# Recognizing an acyl carrier protein with an antibody

A methionine on a helix sits at the heart of this site on a bacterial acyl carrier protein, with nonpolar side chains and acidic groups nearby. The binder is an antibody Fv, numbered sequentially along each chain. All structures and binding outcomes here are predictions, untested by experiment.

Target: MMSLEQVFANALGIELATVNDALAYNSIPQWDSVAHMGLIAQLEDAYGMLLDTDDIIDMSSVGKAREILAKYDVVL

Starting antibody: VH: EVQLVESGGGLVQPGGSLRLSCAASGFTFNYYTLHWVRQAPGKGLEWVASINVVTGRTSYADSVKGRFTISADTSKNTAYLQMNSLRAEDTAVYYCAREERLFLEINDVKHVEMRVYWGQGTLVTVSS VL: DIQMTQSPSSLSASVGDRVTITCRASQSIRSNLAWYQQKPGKAPKLLIYSASSLASGVPSRFSGSRSGTDFTLTISSLQPEDFATYYCQQYSTYPQTFGQGTKVEIK

The two are predicted to dock like this:
Amino acid sequence: MMSLEQVFANALGIELATVNDALAYNSIPQWDSVAHMGLIAQLEDAYGMLLDTDDIIDMSSVGKAREILAKYDVVL
Amino acid sequence: EVQLVESGGGLVQPGGSLRLSCAASGFTFNYYTLHWVRQAPGKGLEWVASINVVTGRTSYADSVKGRFTISADTSKNTAYLQMNSLRAEDTAVYYCAREERLFLEINDVKHVEMRVYWGQGTLVTVSS
Amino acid sequence: DIQMTQSPSSLSASVGDRVTITCRASQSIRSNLAWYQQKPGKAPKLLIYSASSLASGVPSRFSGSRSGTDFTLTISSLQPEDFATYYCQQYSTYPQTFGQGTKVEIK
């Protein structure tokens, strides 16, 4: 199973070493509104689940993504 | 003007094969899932298969698993449904549906909009 | 697999009536529920997504709501163009599943 950090790095096209829980939507140019929906698709694929709308909206950082995925019983 | 057009339907004997195509035009958003949904004559809607075009991940209904294969050629803006070992119960109108989810900010409020576009359907008839 | 139980299977109503259609999911789908309208010989049309969000271009007389695993589509004042079959669909998990449909006919 791919780590959460690796999923973010692949989806956003950024270096793995730059991915940490503080990384946030719109804090870097690679994580904008269009990229957000691509990231969501890759998270859903990587962990075999479908996020509802409120969770897509609330996924404002890597740390927040970790909390949200726990609601879907994803073990990271 | 966005458009989805299915083709490839027809009459086929049980055990035969068909390949359906779903040609897309006018779309500018690259993150979507393509679905095939069928409707037997006089019956309800049944989901058949999906492909996430970002990741290539596919999913199938149990009734078609192992017989049908969904694929996409993004260079041609076309998705396919390869249908093998066809049975009478596969007789239906087959629709392709394109699901897009957009992340938007409207008056500084974040919003996810879902849009689903449908083709006109193509009829598959499986009979002796 | 998640079963979607839709009721009623059909109903007759007059123009101007308030119409309510329900779906029950066999397990939690959160708010991952869509409502579709389908007219004879046509493809389905998305009305509601995320249980209660109105799709673009859909009249405001359509609304959706959720209570646990029970979902409701309401047409506040039925219009002549609303005679159609309505389906709910869960998209929380694969396989995605539709309700059996509700045919709304003119009385």

That methionine, target M37, initially meets heavy-chain Y31, R101 and F103. Each design changes the template, the best antibody so far. Contact partners named below belong to the target.

## Heavy-chain V54F + T55L

In CDR-H2, V54 rests against Q42, and T55 against Q42 and D45. After V54F + T55L, predicted affinity is about the same, so the template stays. L55 adds A41 to its contacts, while F54 finds no stable partner; gain and loss may cancel.

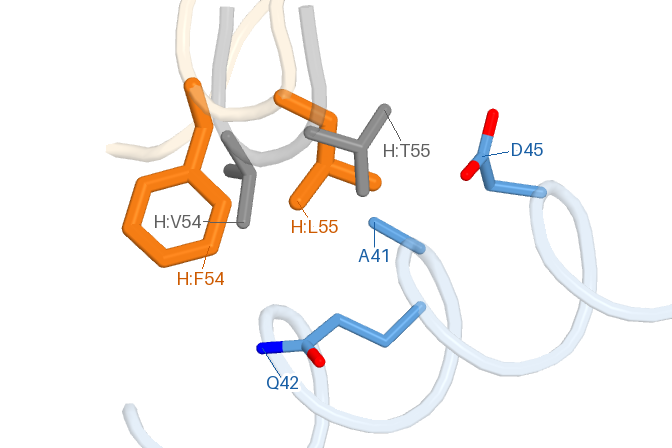
Heavy-chain V54F + T55L near A41, Q42 and D45, with old side chains gray, new ones orange and target residues blue. Each close-up shows one of several predicted models, with close polar atoms joined by dashes; the discussion ignores those that don't recur across predictions.

## Heavy-chain R57K + R101K, light-chain T93I

R57 forms a salt bridge with D45, R101 pairs with E44 and lies against M37, and T93 grazes L50. Carrying these changes, the antibody is predicted to bind like the template, which is retained. K57 still touches D45, K101 only brushes M37, and I93 stays peripheral. Both salt bridges vanish, suggesting that neither is indispensable.

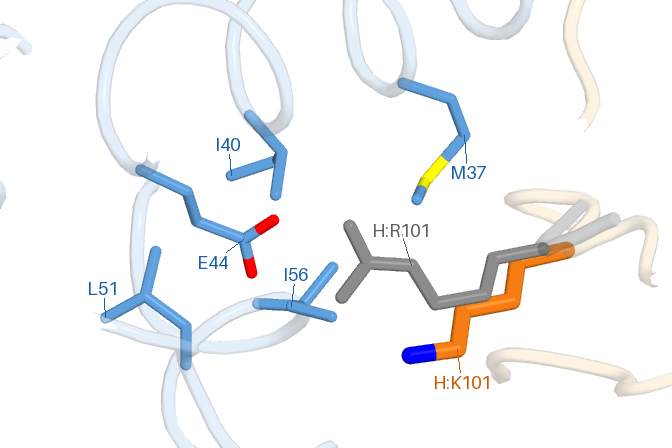
Heavy-chain R101K with target M37, I40, E44, L51 and I56.

## Heavy-chain N52R + R57S

N52 hardly reaches A41, while R57 pairs with D45. In silico, N52R + R57S should raise affinity, and this design becomes the template. S57 nearly lets go of D45, but R52 lies along A41 and forms salt bridges with both E44 and D45. The positive charge is probably better placed here, where one broad guanidinium group serves two acids.

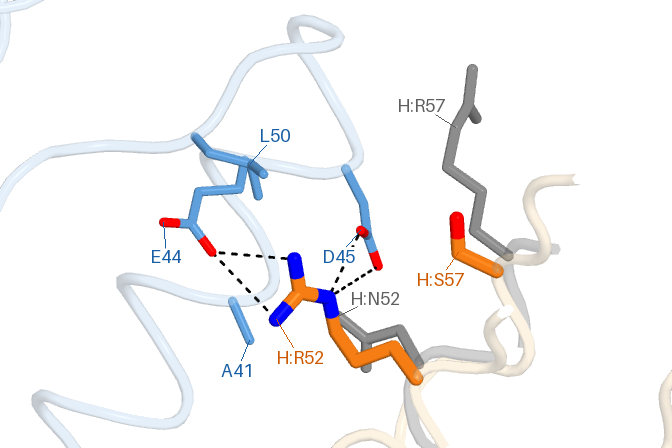
Heavy-chain N52R + R57S with target A41, E44, D45 and L50.

## Heavy-chain V53S + S57K + M114L

V53 and M114 make no lasting target contact, and S57 skims D45. Think of this trio as a predicted upgrade to binding; all three changes carry forward. K57 lies against D45 and hydrogen-bonds to its backbone, and heavy-chain V54 regains Q42. S53 and L114 remain off the interface but might shape their loops, so credit cannot be assigned.

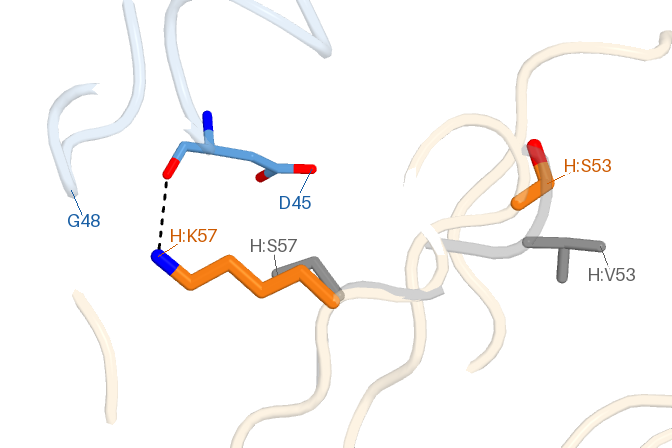
Heavy-chain V53S + S57K near target D45 and G48.

## Light-chain R30E + Y91W + S92G

R30 pairs with D52 and touches Y72, while Y91 and S92 graze L50. After these changes, computed affinity is essentially unchanged, and the template stands. E30 keeps only faint contact with D52; W91 and G92 remain at the margin of L50. Even a charge reversal passes, so this salt bridge seems to contribute little.

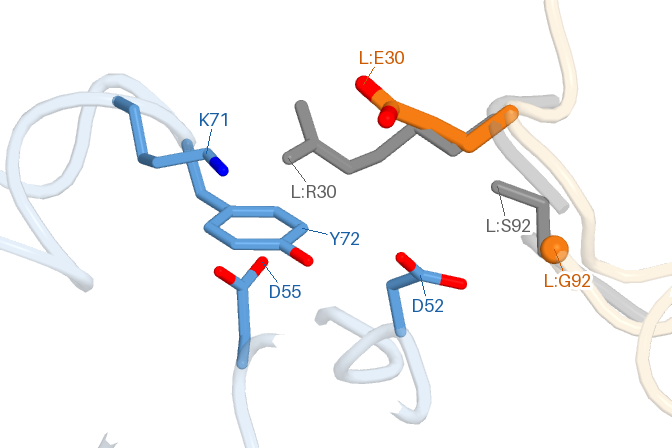
Light-chain R30E + S92G near target D52, D55, K71 and Y72.

## Heavy-chain F103L + H111Y, light-chain Q96F

In CDR-H3, F103 nestles among Y25, S33, H36, M37 and I57. H111 brushes I57, and Q96 brushes L50. Carrying these changes, the antibody is predicted to bind better and becomes the new template. L103 keeps every partner but I57, Y111 stays marginal, and F96 settles against L50. Offering that leucine a nonpolar ring instead of an amide plausibly helps, though no design isolates it.

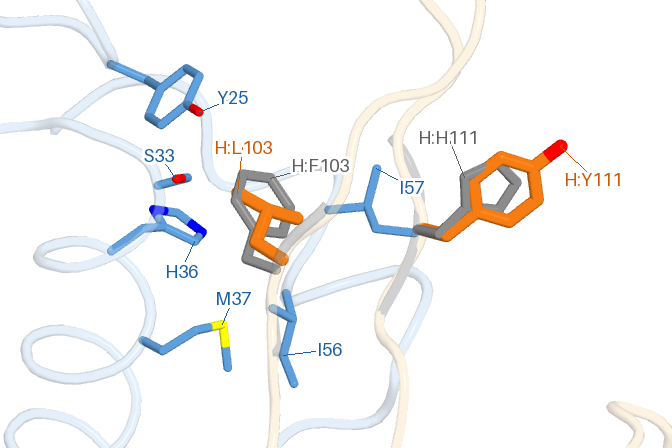
Heavy-chain F103L + H111Y with target Y25, S33, H36, M37, I56 and I57.

## Heavy-chain R52N + K57R + K110P

R52 touches A41 and bridges E44 and D45, K57 contacts D45, and K110 lies across Y25 and I57. In silico, this combination should lower affinity, so it is dropped. N52 scarcely reaches A41, which heavy-chain V54 picks up, and P110 loses Y25. R57 gains a salt bridge and backbone hydrogen bond with D45, apparently too little to replace R52's double pairing.

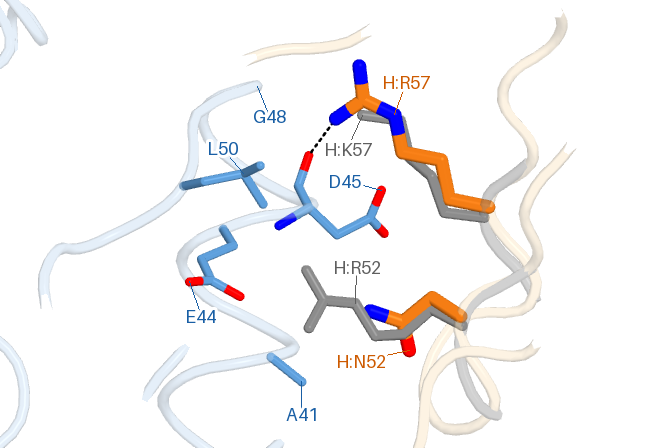
Heavy-chain R52N + K57R with target A41, E44, D45, G48 and L50.

## Heavy-chain V54F + R101W, light-chain F96L

V54 touches Q42, R101 engages M37 and E44, and F96 rests on L50. Think of these changes as a modelled downgrade; the template is kept. F54 holds Q42, W101 trades both partners for T53, and L96 falls away from L50. Since lysine was tolerated at 101 without the salt bridge, ring bulk or lost charge may matter there, alongside the lost L50 contact.

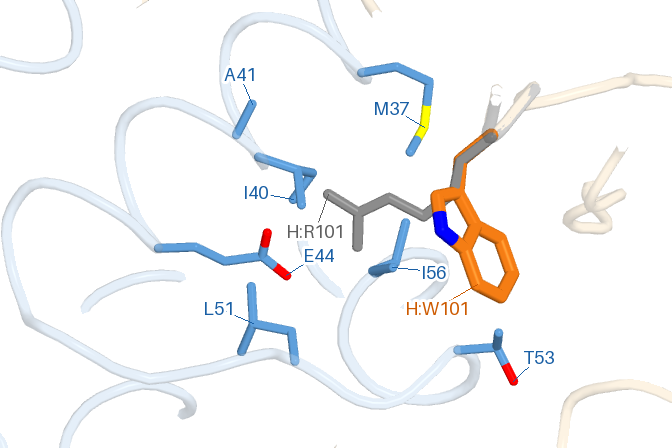
Heavy-chain R101W amid target M37, I40, A41, E44, L51, T53 and I56.

## Heavy-chain T55N + R101Y + Y111W

T55 touches Q42 and hydrogen-bonds to D45, R101 spans M37 and E44, and Y111 grazes I57. After these changes, predicted affinity is much lower, and the design is discarded. N55 keeps only the hydrogen bond, Y101 only M37, and W111 stays marginal. Heavy-chain K110 also loses Y25. Again, a neutral ring at 101 seems poorly suited to E44's neighborhood, although other losses may contribute.

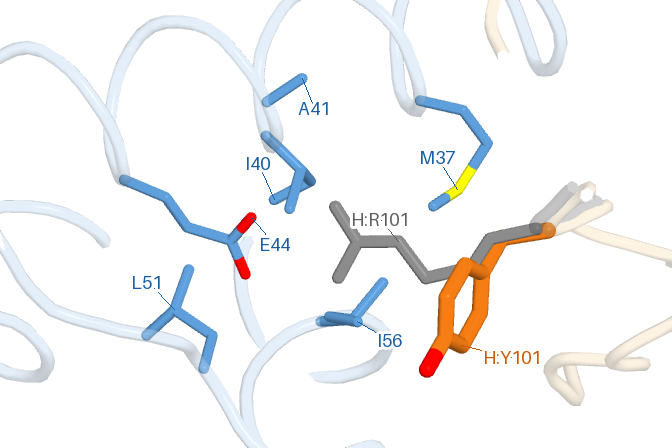
Heavy-chain R101Y amid target M37, I40, A41, E44, L51 and I56.

## Heavy-chain V112M, light-chain N32W

V112 fits against T53, I56 and I57, and N32 against D52. Carrying this pair, the antibody is predicted to bind far worse than the template, which remains. M112 loses I57, while W32 spreads over L50, L51 and D52. Light-chain R30 loses its packing with D52, and heavy-chain R52 gains a hydrogen bond to the A41 backbone. The indole may crowd the acidic D52, but V112M could also be responsible.

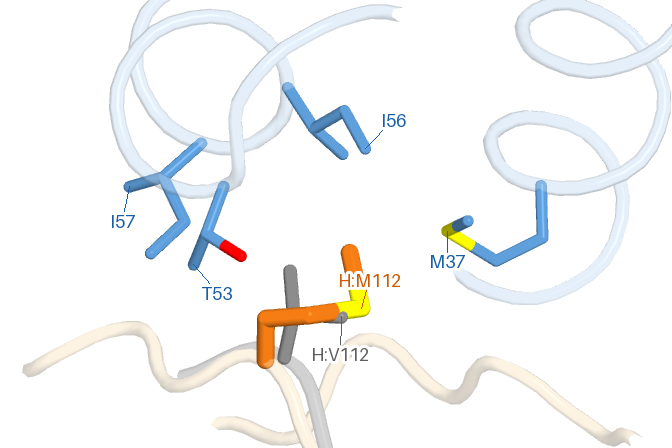
Heavy-chain V112M with target M37, T53, I56 and I57.

## Heavy-chain K57E + V112L, light-chain S50T

K57 touches D45, V112 meets T53, I56 and I57, and S50 hydrogen-bonds to T53. In silico, these changes should leave affinity about level, and none is adopted. E57 still contacts D45 despite their like charges, L112 adds M37, and T50 keeps the hydrogen bond while nestling closer to T53. Position 57 appears permissive, and the other changes conserve the original chemistry.

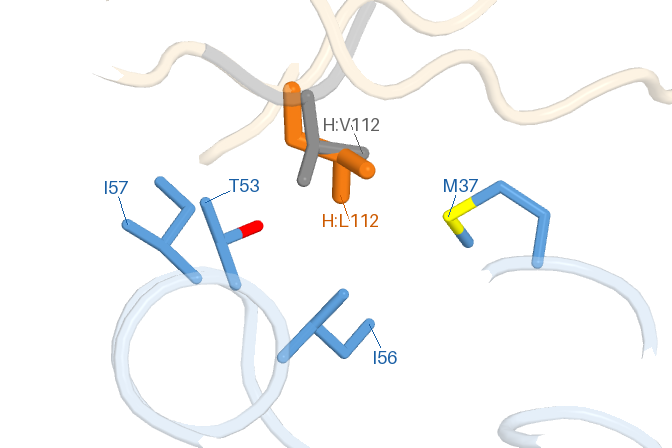
Heavy-chain V112L with target M37, T53, I56 and I57.

## Heavy-chain R52K + T55S, light-chain S50G

R52 engages A41, E44 and D45, T55 meets Q42 and D45, and S50 hydrogen-bonds to T53. Think of this set as a predicted step down in binding, leaving the template in place. K52 keeps both salt bridges but loses A41, S55 keeps D45 but loses Q42, and G50 releases T53. Preserving charge evidently does not suffice when packing and a hydrogen bond go.

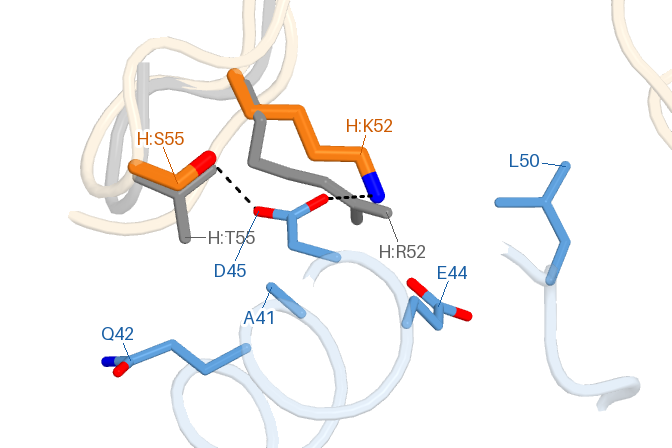
Heavy-chain R52K + T55S with target A41, Q42, E44, D45 and L50.

## Heavy-chain K110E + V112L, light-chain T93S

K110 covers Y25 and I57, V112 contacts T53, I56 and I57, and T93 skims L50. After these changes, expected affinity is about the same, so the template holds. E110 hydrogen-bonds to Y25, L112 exchanges I57 for M37, and S93 remains peripheral. The new contacts may offset the loss of I57.

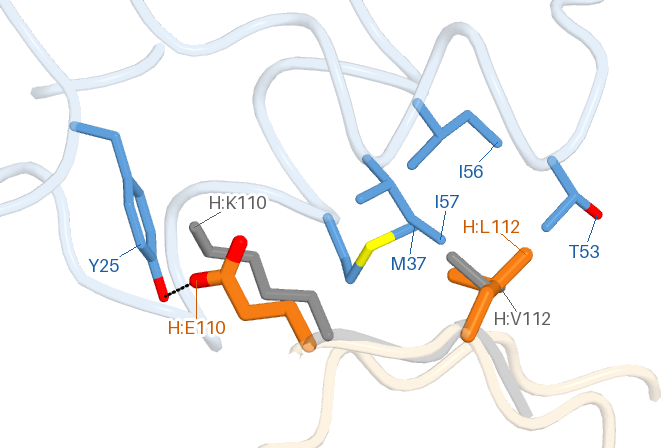
Heavy-chain K110E + V112L with target Y25, M37, T53, I56 and I57.

## Heavy-chain Y31W, light-chain Y94G + F96L

Y31 lies on V34 and G38, while Y94 and F96 both contact L50. Carrying these changes, the antibody is predicted to bind worse, and they are set aside. W31 shifts to G38, A41 and Q42, and heavy-chain T55 loses Q42. Neither G94 nor L96 holds L50, and uncovering that nonpolar side chain is a likely cost.

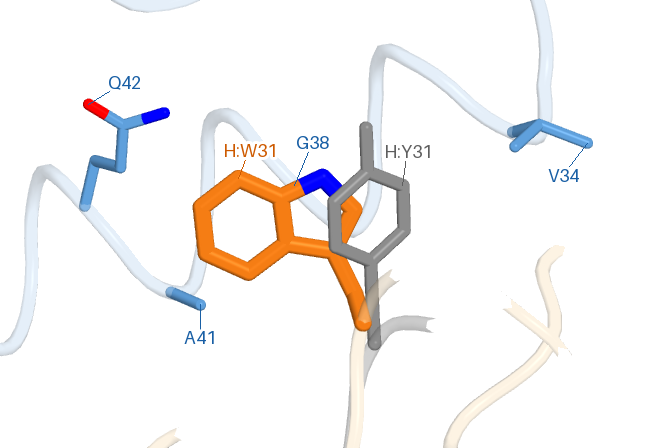
Heavy-chain Y31W with target V34, G38, A41 and Q42.

## Heavy-chain R52N + L102I, light-chain R30H

R52 lies on A41 and bridges E44 and D45, and L102 grazes M37. R30 pairs with D52 and D55, close to the like-charged K71. In silico, these changes should reduce affinity, and the template is retained. N52 gives up both acids, heavy-chain V54 picks up A41, I102 leaves M37, and H30 touches D52 and Y72. Because position 30 tolerated glutamate earlier, R52N is the likelier cause.

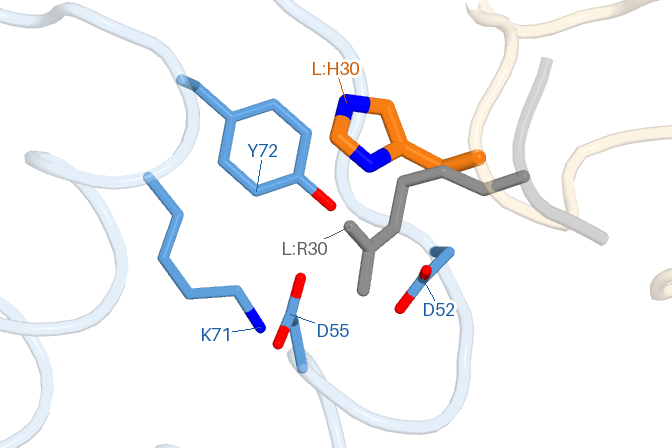
Light-chain R30H with target D52, D55, K71 and Y72.

## What the target asks of a binder

The best design carries heavy-chain N52R + V53S + R57K + F103L + H111Y + M114L and light-chain Q96F. It is predicted to bind far better than the starting antibody, with a confidently modelled interface.

Final antibody: VH: EVQLVESGGGLVQPGGSLRLSCAASGFTFNYYTLHWVRQAPGKGLEWVASIRSVTGKTSYADSVKGRFTISADTSKNTAYLQMNSLRAEDTAVYYCAREERLLLEINDVKYVELRVYWGQGTLVTVSS VL: DIQMTQSPSSLSASVGDRVTITCRASQSIRSNLAWYQQKPGKAPKLLIYSASSLASGVPSRFSGSRSGTDFTLTISSLQPEDFATYYCQQYSTYPFTFGQGTKVEIK

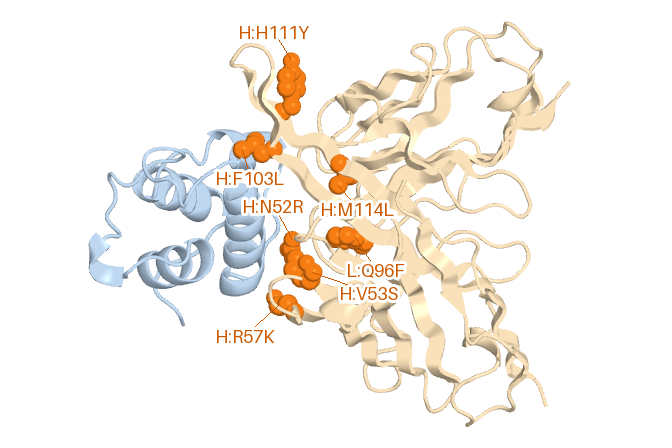
The final complex, with the target pale blue, the antibody pale orange and side chains that differ from the start as orange spheres.

Since changes came in groups, individual roles remain inferences. At target E44 and D45, the predictions favor arginine at heavy-chain 52, supported by a residue at heavy-chain 55, such as threonine, that also reaches Q42. Near M37 they favor a flexible, positive side chain at heavy-chain 101 and leucine at 103, with Y31 covering target V34 and G38. Heavy-chain 112 suits valine or leucine against T53 and I56.

On the light chain, the predictions favor aromatic rings at 94 and 96 over target L50, and a small hydroxyl at 50 for T53. Charge appears negotiable at light-chain 30 and heavy-chain 57 and 110. The features to avoid, on these predictions, are loss of heavy-chain R52, aromatics at heavy-chain 101, an uncovered L50, and heavy-chain V112M combined with light-chain N32W.